User: The target is a carrier domain-containing protein from Actinomycetes.

Target sequence: MLTIADVRAVITSEIRHLLVEAGGDDDPGLDDGGRALHEVGLNSLMLARLLIQLEGEFGVDPFASGEVSIVDVRSLDELAEVYRRAMATPRSVPG

Starting nanobody, numbered sequentially along the chain: QVQLVESVGGLVQPGDSLRLSCAASGPDIPLLEMAWFRQVPGKEREFVSHIHITGKTNYADSVEGRFTISRDSAKRTVYLQMNTLAPEDTAAYYCAAAPEVLRYPRDERYYESWGQGTLVTVSS

The predicted pose of the binder on its target:
């Protein structure tokens, strides 16, 4: 099972890749899980790409139902918890 | 700095099985990728197997179906179960780890931590 620290580490790694691809050269604040998502330097395109990558990594899309909106996720720790919860929720397919 | 230590290898007969382990020590950072590589003396080091922190695995064609990579629940020890060993599997086996998701987990250049290697000899 993935711990919250594992989930956060994957998210942080994917963010770092996106920032480097965009020409960024440093990113020291990714260790601070309380840091606001808008402060890590992601624009809206990069955020969309991040969510695509994380779905590929974790096998879930916690934002698909609309019950959780990305605008309600304020920090890296909160983003990690959203994915951890989604991975722990049983798939429900009645019938 | 994460340190990797492989188990003692061995001398075995063709058809035998052997299990290698590699334990990580040092900083308690998540190791997002762990892998095994091997090197036959005089040849380039080659990819054997890889395991991602989510459990996804990859194998070189030459070992698929015979070798199995796994890890403990703490994700600090990686194992390589080697079944149906043949003389061509004789090599020094190295474990490797990275604290980053890797786009190219088969490419040794992207792994940051390495063990010192352990020799596996399959008699001919």
């Amino acid at each position: 099972m993935l711990t919250i620290a594992d989930v956060r580490a994957v998210i942080t790694s994917e963010i770092r890749h996106l920032l480097v691809e965009a020409g960024g050269d440093d990113d020291p604040g990714l260790d601070d899980g309380g840091r606001a998502l808008h402060e890590v330097g992601l624009n809206s395109l990069m955020l969309a790409r991040l969510l695509i990558q994380l779905e590929g990594e974790f096998g879930v899309d916690p934002f698909a139902s609309g019950e959780v909106s990305i605008v309600d996720v304020r920090s890296l720790d909160e983003l990690a918890e959203v994915y951890r919860r989604a991975m722990a929720t049983p798939r429900s397919v009645p019938g | 700095q994460v340190q990797l230590v492989e188990s003692v290898g061995g001398l075995v007969q063709p058809g035998d099985s052997l299990r290698l382990s590699c334990a990580a020590s040092g900083p308690d950072i998540p190791l997002l990728e762990m892998a095994w590589f091997r090197q036959v003396p005089g040849k380039e080091r080659e990819f054997v197997s890889h395991i991602h922190i989510t459990g996804k695995t990859n194998y070189a064609d030459s070992v698929e179906g015979r070798f199995t990579i796994s890890r403990d629940s703490a994700k600090r020890t990686v194992y390589l179960q080697m079944n149906t060993l043949a003389p061509e599997d004789t090599a020094a086996y190295y474990c490797a780890a990275a604290p980053e998701v890797l786009r190219y987990p088969r490419d040794e250049r992207y792994y940051e931590s390495w063990g010192q290697g352990t020799l596996v000899t399959v008699s001919s």

Reply: All structures and binding outcomes here are computed predictions, not measurements.

User: What happens when the nanobody takes Ile53 to His, Thr54 to Met and Glu100 to Tyr?

Reply: In CDR2, Ile53 rests against target Asp6 and Thr54 against target Phe58. In CDR3, Glu100 hydrogen-bonds to target Ser13 and forms a salt bridge with target Arg16. The variant ranks far lower than the start. No reliable pose emerges, and no single substitution can be blamed.

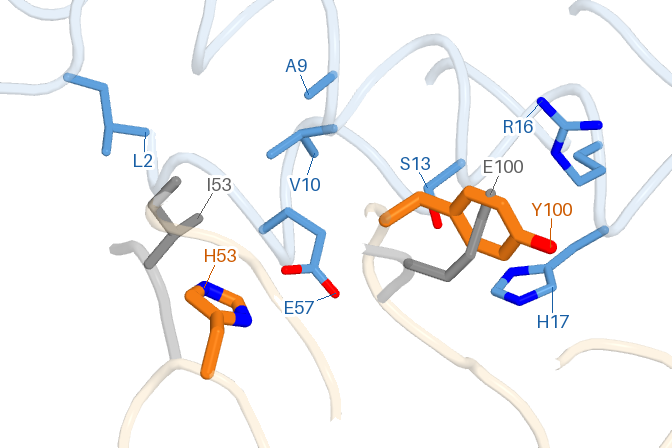
Glu100 to Tyr and Ile53 to His near target Val10, Ser13 and Arg16, with old side chains gray, new ones orange and target residues blue. Only one of the repeated predictions is pictured each time, with dashes for its possible hydrogen bonds; a bond that most other predictions lack is treated as absent in the text.

User: What about Arg103 to Ile?

Reply: This CDR3 arginine pairs with target Glu21 but sits near the like-charged target Arg49. The variant scores below the start. Ile103 only grazes target His17, which binder Val101 now packs against. Losing the salt bridge probably outweighs any relief from repulsion.

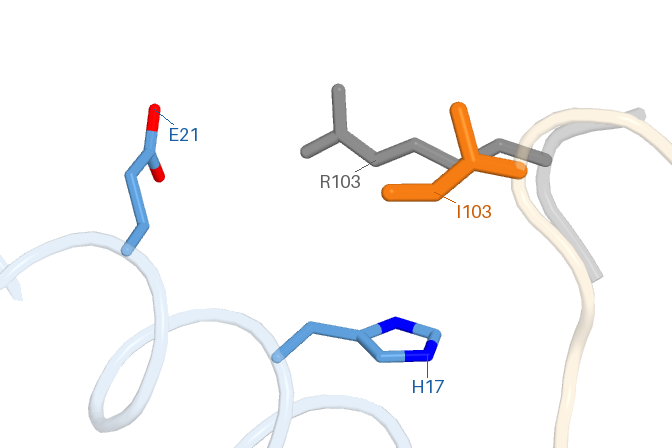
Arg103 to Ile beside target His17 and Glu21.

User: And Leu32 to Met, in CDR1?

Reply: Leu32 lies against target Ala9 and Val10. Methionine is predicted to diminish binding sharply, leaving the nanobody's placement uncertain. This small hydrophobic patch on a helix may prefer a branched side chain to a more flexible one.

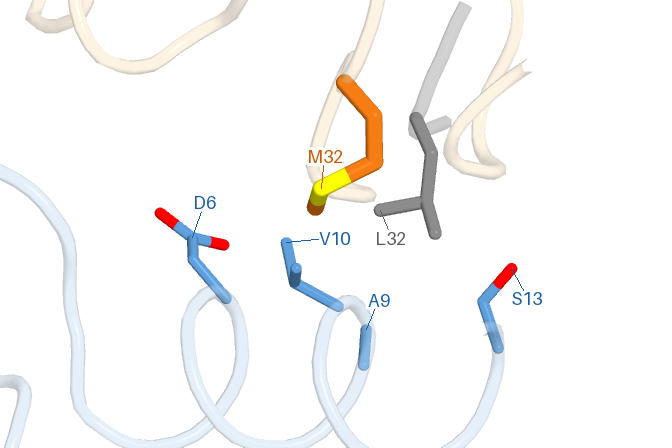
Leu32 to Met near target Ala9 and Val10.

User: How does Ile53 to Lys fare?

Reply: Ile53 touches target Asp6. Lysine ranks far lower than the start, with no dependable pose. Despite the nearby acid, the position may need nonpolar packing more than a positive charge.

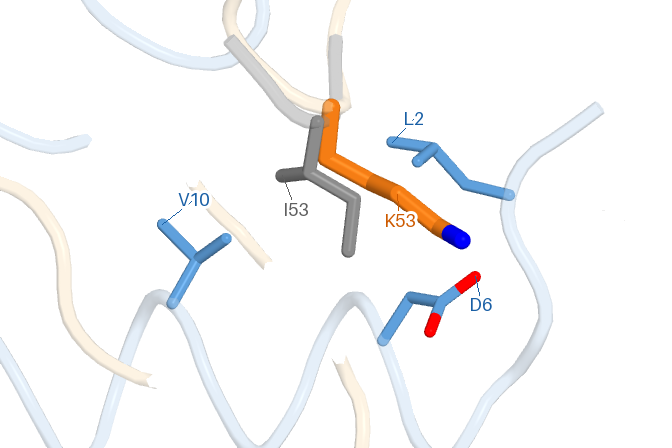
Ile53 to Lys with target Leu2, Asp6 and Val10.

User: And Ile53 to Pro?

Reply: This alters the same contact with target Asp6, and it scores far below the start. The complex is unresolved, perhaps because proline's constrained backbone reshapes CDR2.

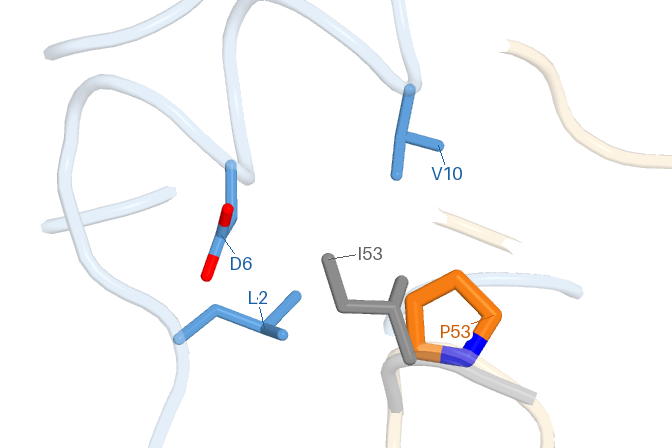
Ile53 to Pro with target Leu2, Asp6 and Val10.

User: What does Glu100 to Leu do?

Reply: Glu100 engages target Ser13 and Arg16. Leucine is predicted to diminish binding greatly, and no trustworthy pose results. Its side chain can supply neither the hydrogen bond nor the salt bridge, a likely cause.

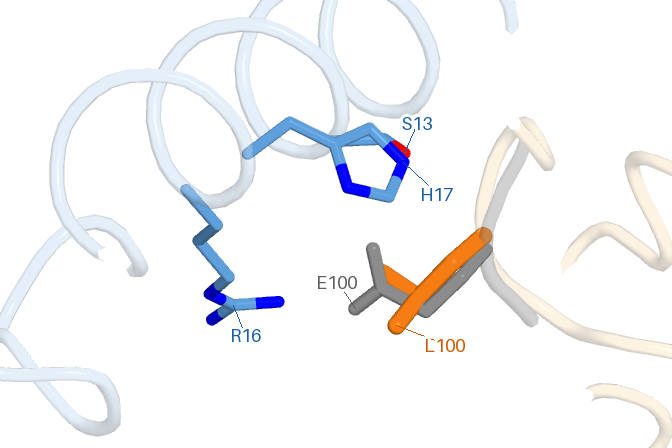
Glu100 to Leu beside target Ser13, Arg16 and His17.

User: What about His52 to Tyr?

Reply: His52, in CDR2, hydrogen-bonds to target Glu57. The variant ranks higher than the start and becomes the current lead. Tyr52 keeps that bond and also packs against the glutamate, while binder Pro30 gains contact with target Ala5 and Asp6. The larger ring plausibly gives a closer fit.

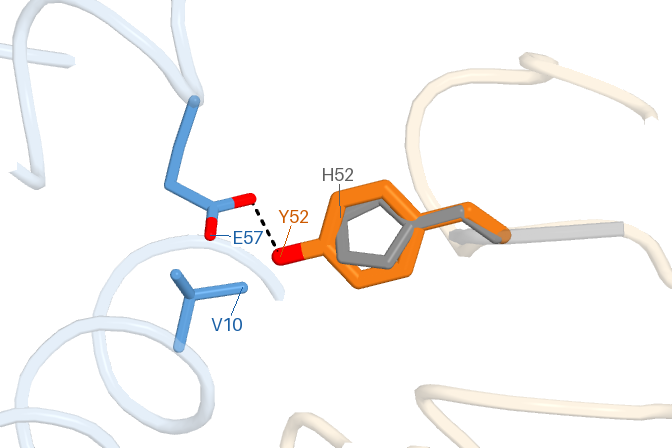
His52 to Tyr near target Val10 and Glu57.

User: With Tyr52 carried forward, what does Arg103 to Tyr do?

Reply: In the current lead, Arg103 forms a salt bridge with target Glu14 and leans on target His17. Tyrosine scores far below it, without a reliable pose. The lost charge may matter in this setting.

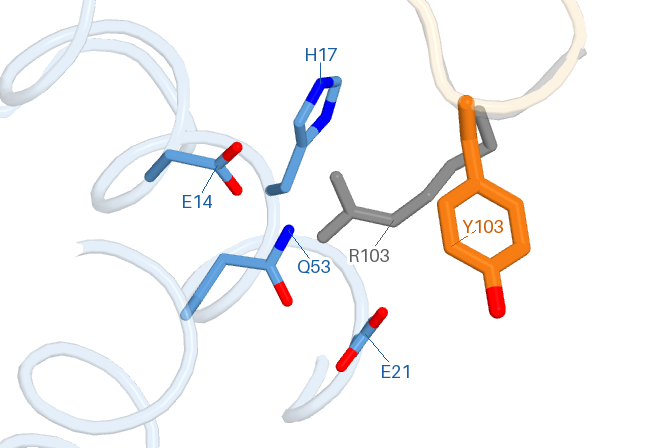
Arg103 to Tyr, overlaid on the earlier design's pose, near target Glu14 and His17.

User: How about Thr54 to Val, Arg103 to Tyr and Tyr111 to Trp together?

Reply: Thr54 now just brushes target Leu2 and Glu57, Arg103 meets target Glu14 and His17, and Tyr111 in CDR3 has no consistent partner. The combination ranks far lower than the current lead. Its placement is too uncertain for contacts to explain why.

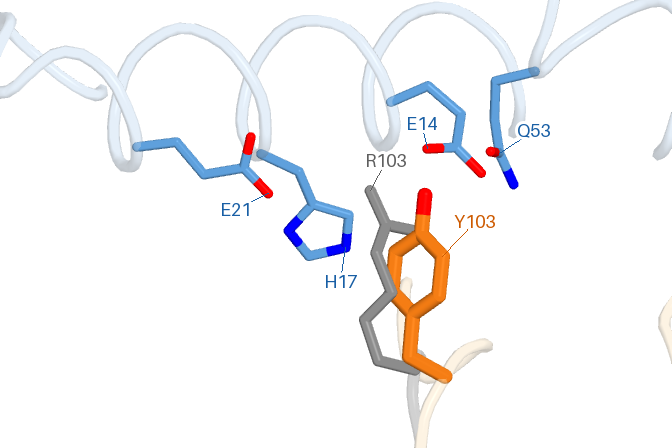
Arg103 to Tyr, superimposed on the earlier design's pose, with target Glu14, His17, Glu21 and Gln53.

User: And Thr54 to Val alone?

Reply: Thr54 makes only glancing contact with target Leu2 and Glu57. Valine is predicted to diminish binding steeply, and no clear pose forms. It swaps a hydroxyl for a methyl, but such faint contacts don't explain the drop.

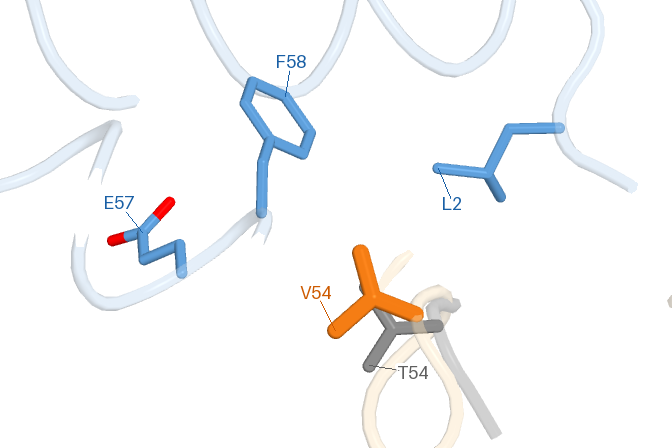
Thr54 to Val near target Leu2, Glu57 and Phe58.

User: What does Leu32 to Met do in the current lead?

Reply: Leu32 still sits on target Ala9 and Val10. The variant scores far below the lead and cannot be placed reliably. The same result with either His52 or Tyr52 in the binder suggests that leucine's shape matters.

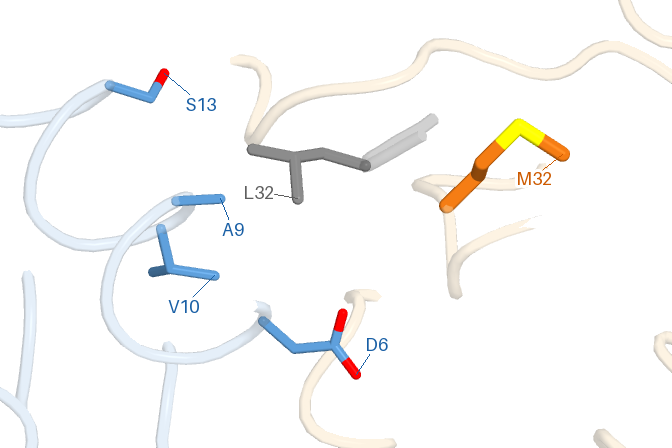
Leu32 to Met with target Asp6, Ala9, Val10 and Ser13.

User: What about Tyr52 to Ala, Ile53 to Thr and Arg103 to Phe?

Reply: Tyr52 bonds to target Glu57, Ile53 touches target Leu2 and Asp6, and Arg103 engages target Glu14 and His17. This variant ranks far lower, with no credible pose. Smaller CDR2 side chains and the lost charge could each contribute.

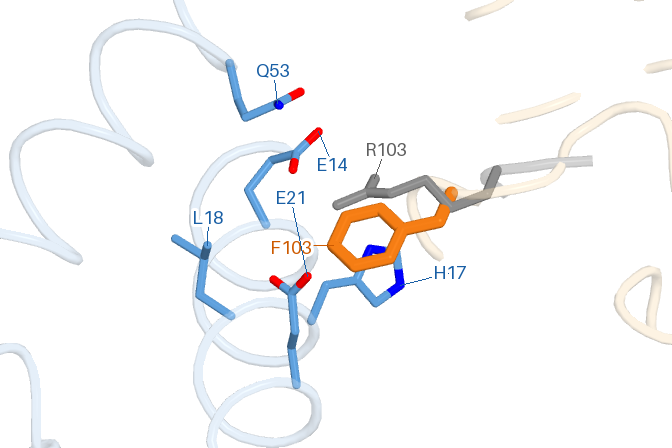
Arg103 to Phe near target Glu14, His17 and Leu18.

User: And Ile53 to Met, Thr54 to Ser and Val101 to Ile?

Reply: Ile53 contacts target Leu2 and Asp6, and Thr54 skims target Leu2 and Glu57. Val101, in CDR3, nestles against target Val10, Ser13 and Glu14, its backbone hydrogen-bonding to target Ser13 and His17. The variant scores far below the current lead, and its pose is unresolved. Crowding at 101 is possible, but the effects cannot be separated.

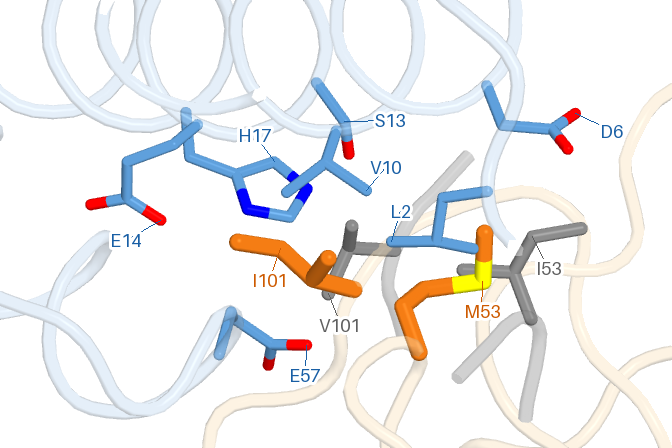
Val101 to Ile and Ile53 to Met near target Asp6, Val10, Ser13 and Glu14.

User: How does Tyr52 to Asn compare?

Reply: Tyr52 both bonds to and packs against target Glu57. Asparagine ranks about level, so the current lead keeps tyrosine. Asn52 hardly reaches that glutamate, and binder Pro30 loses target Ala5 and Asp6. Binder Val101 picks up contact with target Glu57, which may compensate.

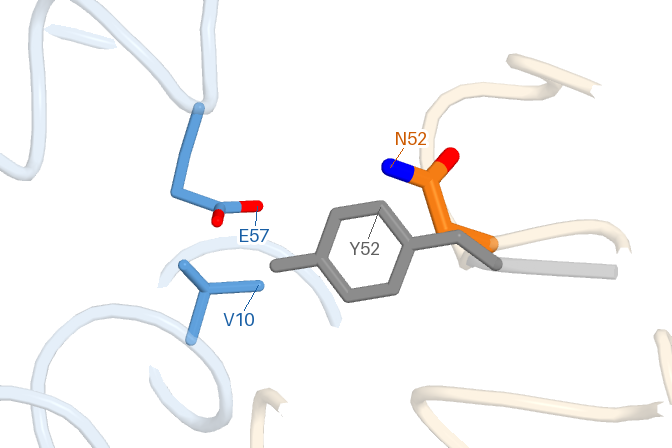
Tyr52 to Asn beside target Val10 and Glu57.

User: What about Glu33 to Phe, Thr54 to Val and Arg103 to Tyr?

Reply: Glu33, in CDR1, has no stable target contact. Thr54 grazes target Leu2 and Glu57, while Arg103 meets target Glu14 and His17. Together the substitutions are predicted to boost binding, and all three enter the current lead.

Val54 packs against target Phe58, a suitable nonpolar partner. Tyr103 hydrogen-bonds to target Glu14 and lies against it and target His17. Phe33 still has no steady partner. Since Val54 and Tyr103 each ranked far lower alone, Phe33 may help indirectly by shaping the loops, but no variant isolates it.

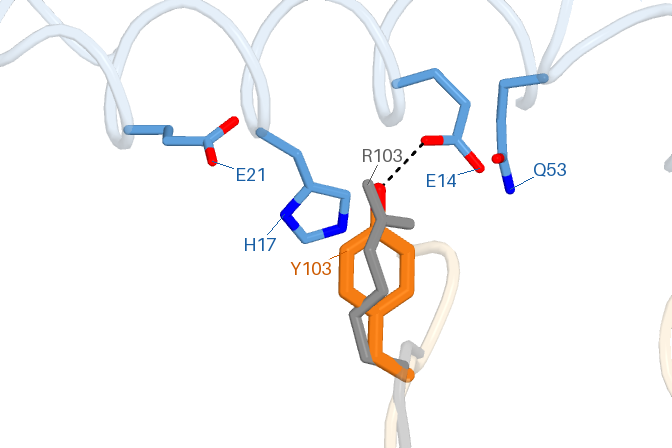
Arg103 to Tyr with target Glu14, His17, Glu21 and Gln53.

User: From there, what do Tyr52 to Asn, Glu100 to Tyr and Tyr103 to Arg do?

Reply: Tyr52 holds target Glu57, Glu100 engages target Ser13 and Arg16, and Tyr103 meets target Glu14 and His17. The variant ranks lower than the current lead. Asn52 barely reaches target Glu57, Tyr100 only brushes target Ser13, and binder Lys75 loses its salt bridge to target Asp6.

Those losses apparently outweigh the gains: Arg103 pairs with target Glu14 and Glu21, touches target His17 and hydrogen-bonds to target Gln53, while binder Val101 adds contact with target Glu57.

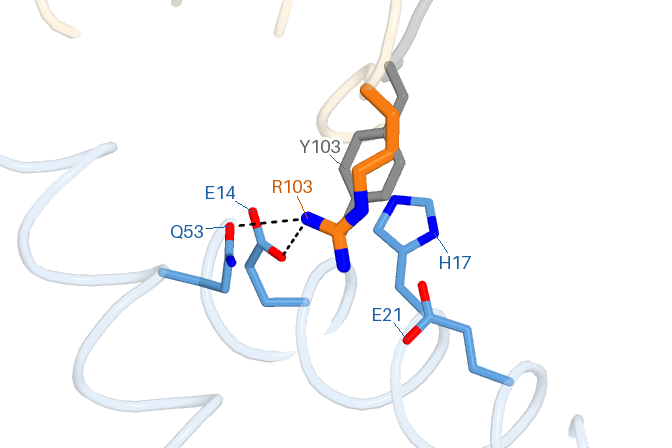
Tyr103 to Arg with target Glu14, His17, Glu21 and Gln53.

User: And Tyr52 to Asn, Glu100 to Tyr and Asp107 to Asn?

Reply: Tyr52 bonds to target Glu57 and Glu100 to target Ser13 and Arg16, while Asp107 in CDR3 lacks a steady contact. The variant scores far below the current lead. Asn52 and Tyr100 merely skim target Glu57 and Ser13, respectively, and Asn107 finds no partner. Losing Glu100 is a plausible cause, since every variant replacing it ranks lower, though it is not isolated here.

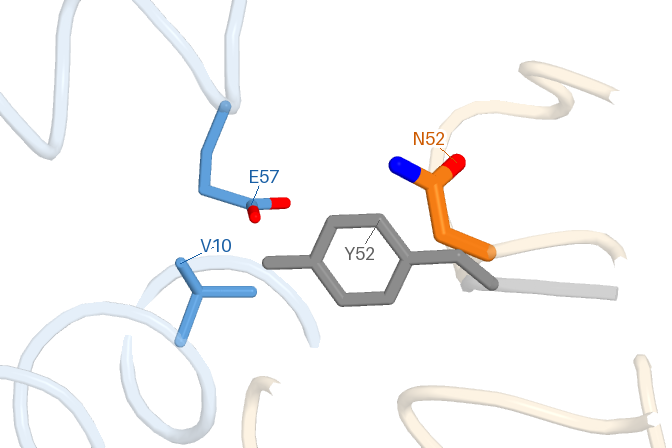
Tyr52 to Asn near target Val10 and Glu57.

User: Which design ranks highest overall?

Reply: The one carrying Glu33 to Phe, His52 to Tyr, Thr54 to Val and Arg103 to Tyr. It ranks far higher than the start, with moderate confidence in its predicted interface.

Final sequence: QVQLVESVGGLVQPGDSLRLSCAASGPDIPLLFMAWFRQVPGKEREFVSHIYIVGKTNYADSVEGRFTISRDSAKRTVYLQMNTLAPEDTAAYYCAAAPEVLYYPRDERYYESWGQGTLVTVSS

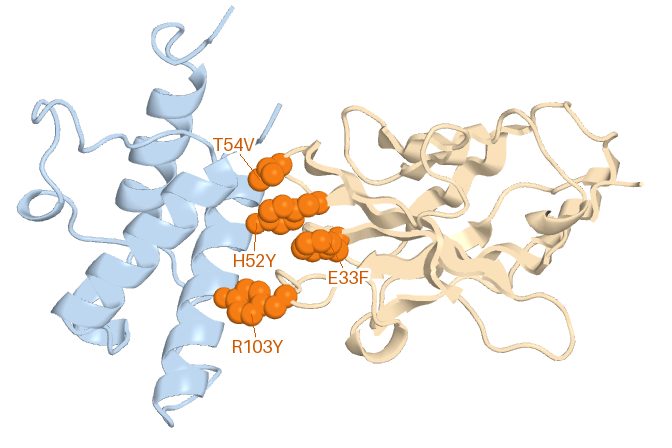
The whole final complex, with the target pale blue, the binder pale orange and side chains differing from the start as orange spheres.

User: What does this target want from a binder?

Reply: The predictions favor branched nonpolar side chains against its mostly helical surface: Leu32 on target Ala9 and Val10, Ile53 on target Leu2 and Asp6, and Val101 on target Val10, Ser13 and Glu14. They also favor an acid at 100 for target Ser13 and Arg16. Tyr52 suits target Glu57, although asparagine scores similarly. Binder Pro30 and framework Lys75 contact target Asp6, and binder Lys56 bonds to the backbone of target Gly56, but no variant tests these three.

Val54 against target Phe58 and Tyr103 against target Glu14 and His17 are favored only as a set with Phe33. The predictions argue against introducing either alone, and against methionine at 32, lysine or proline at 53, isoleucine at 103, or giving up the acid at 100.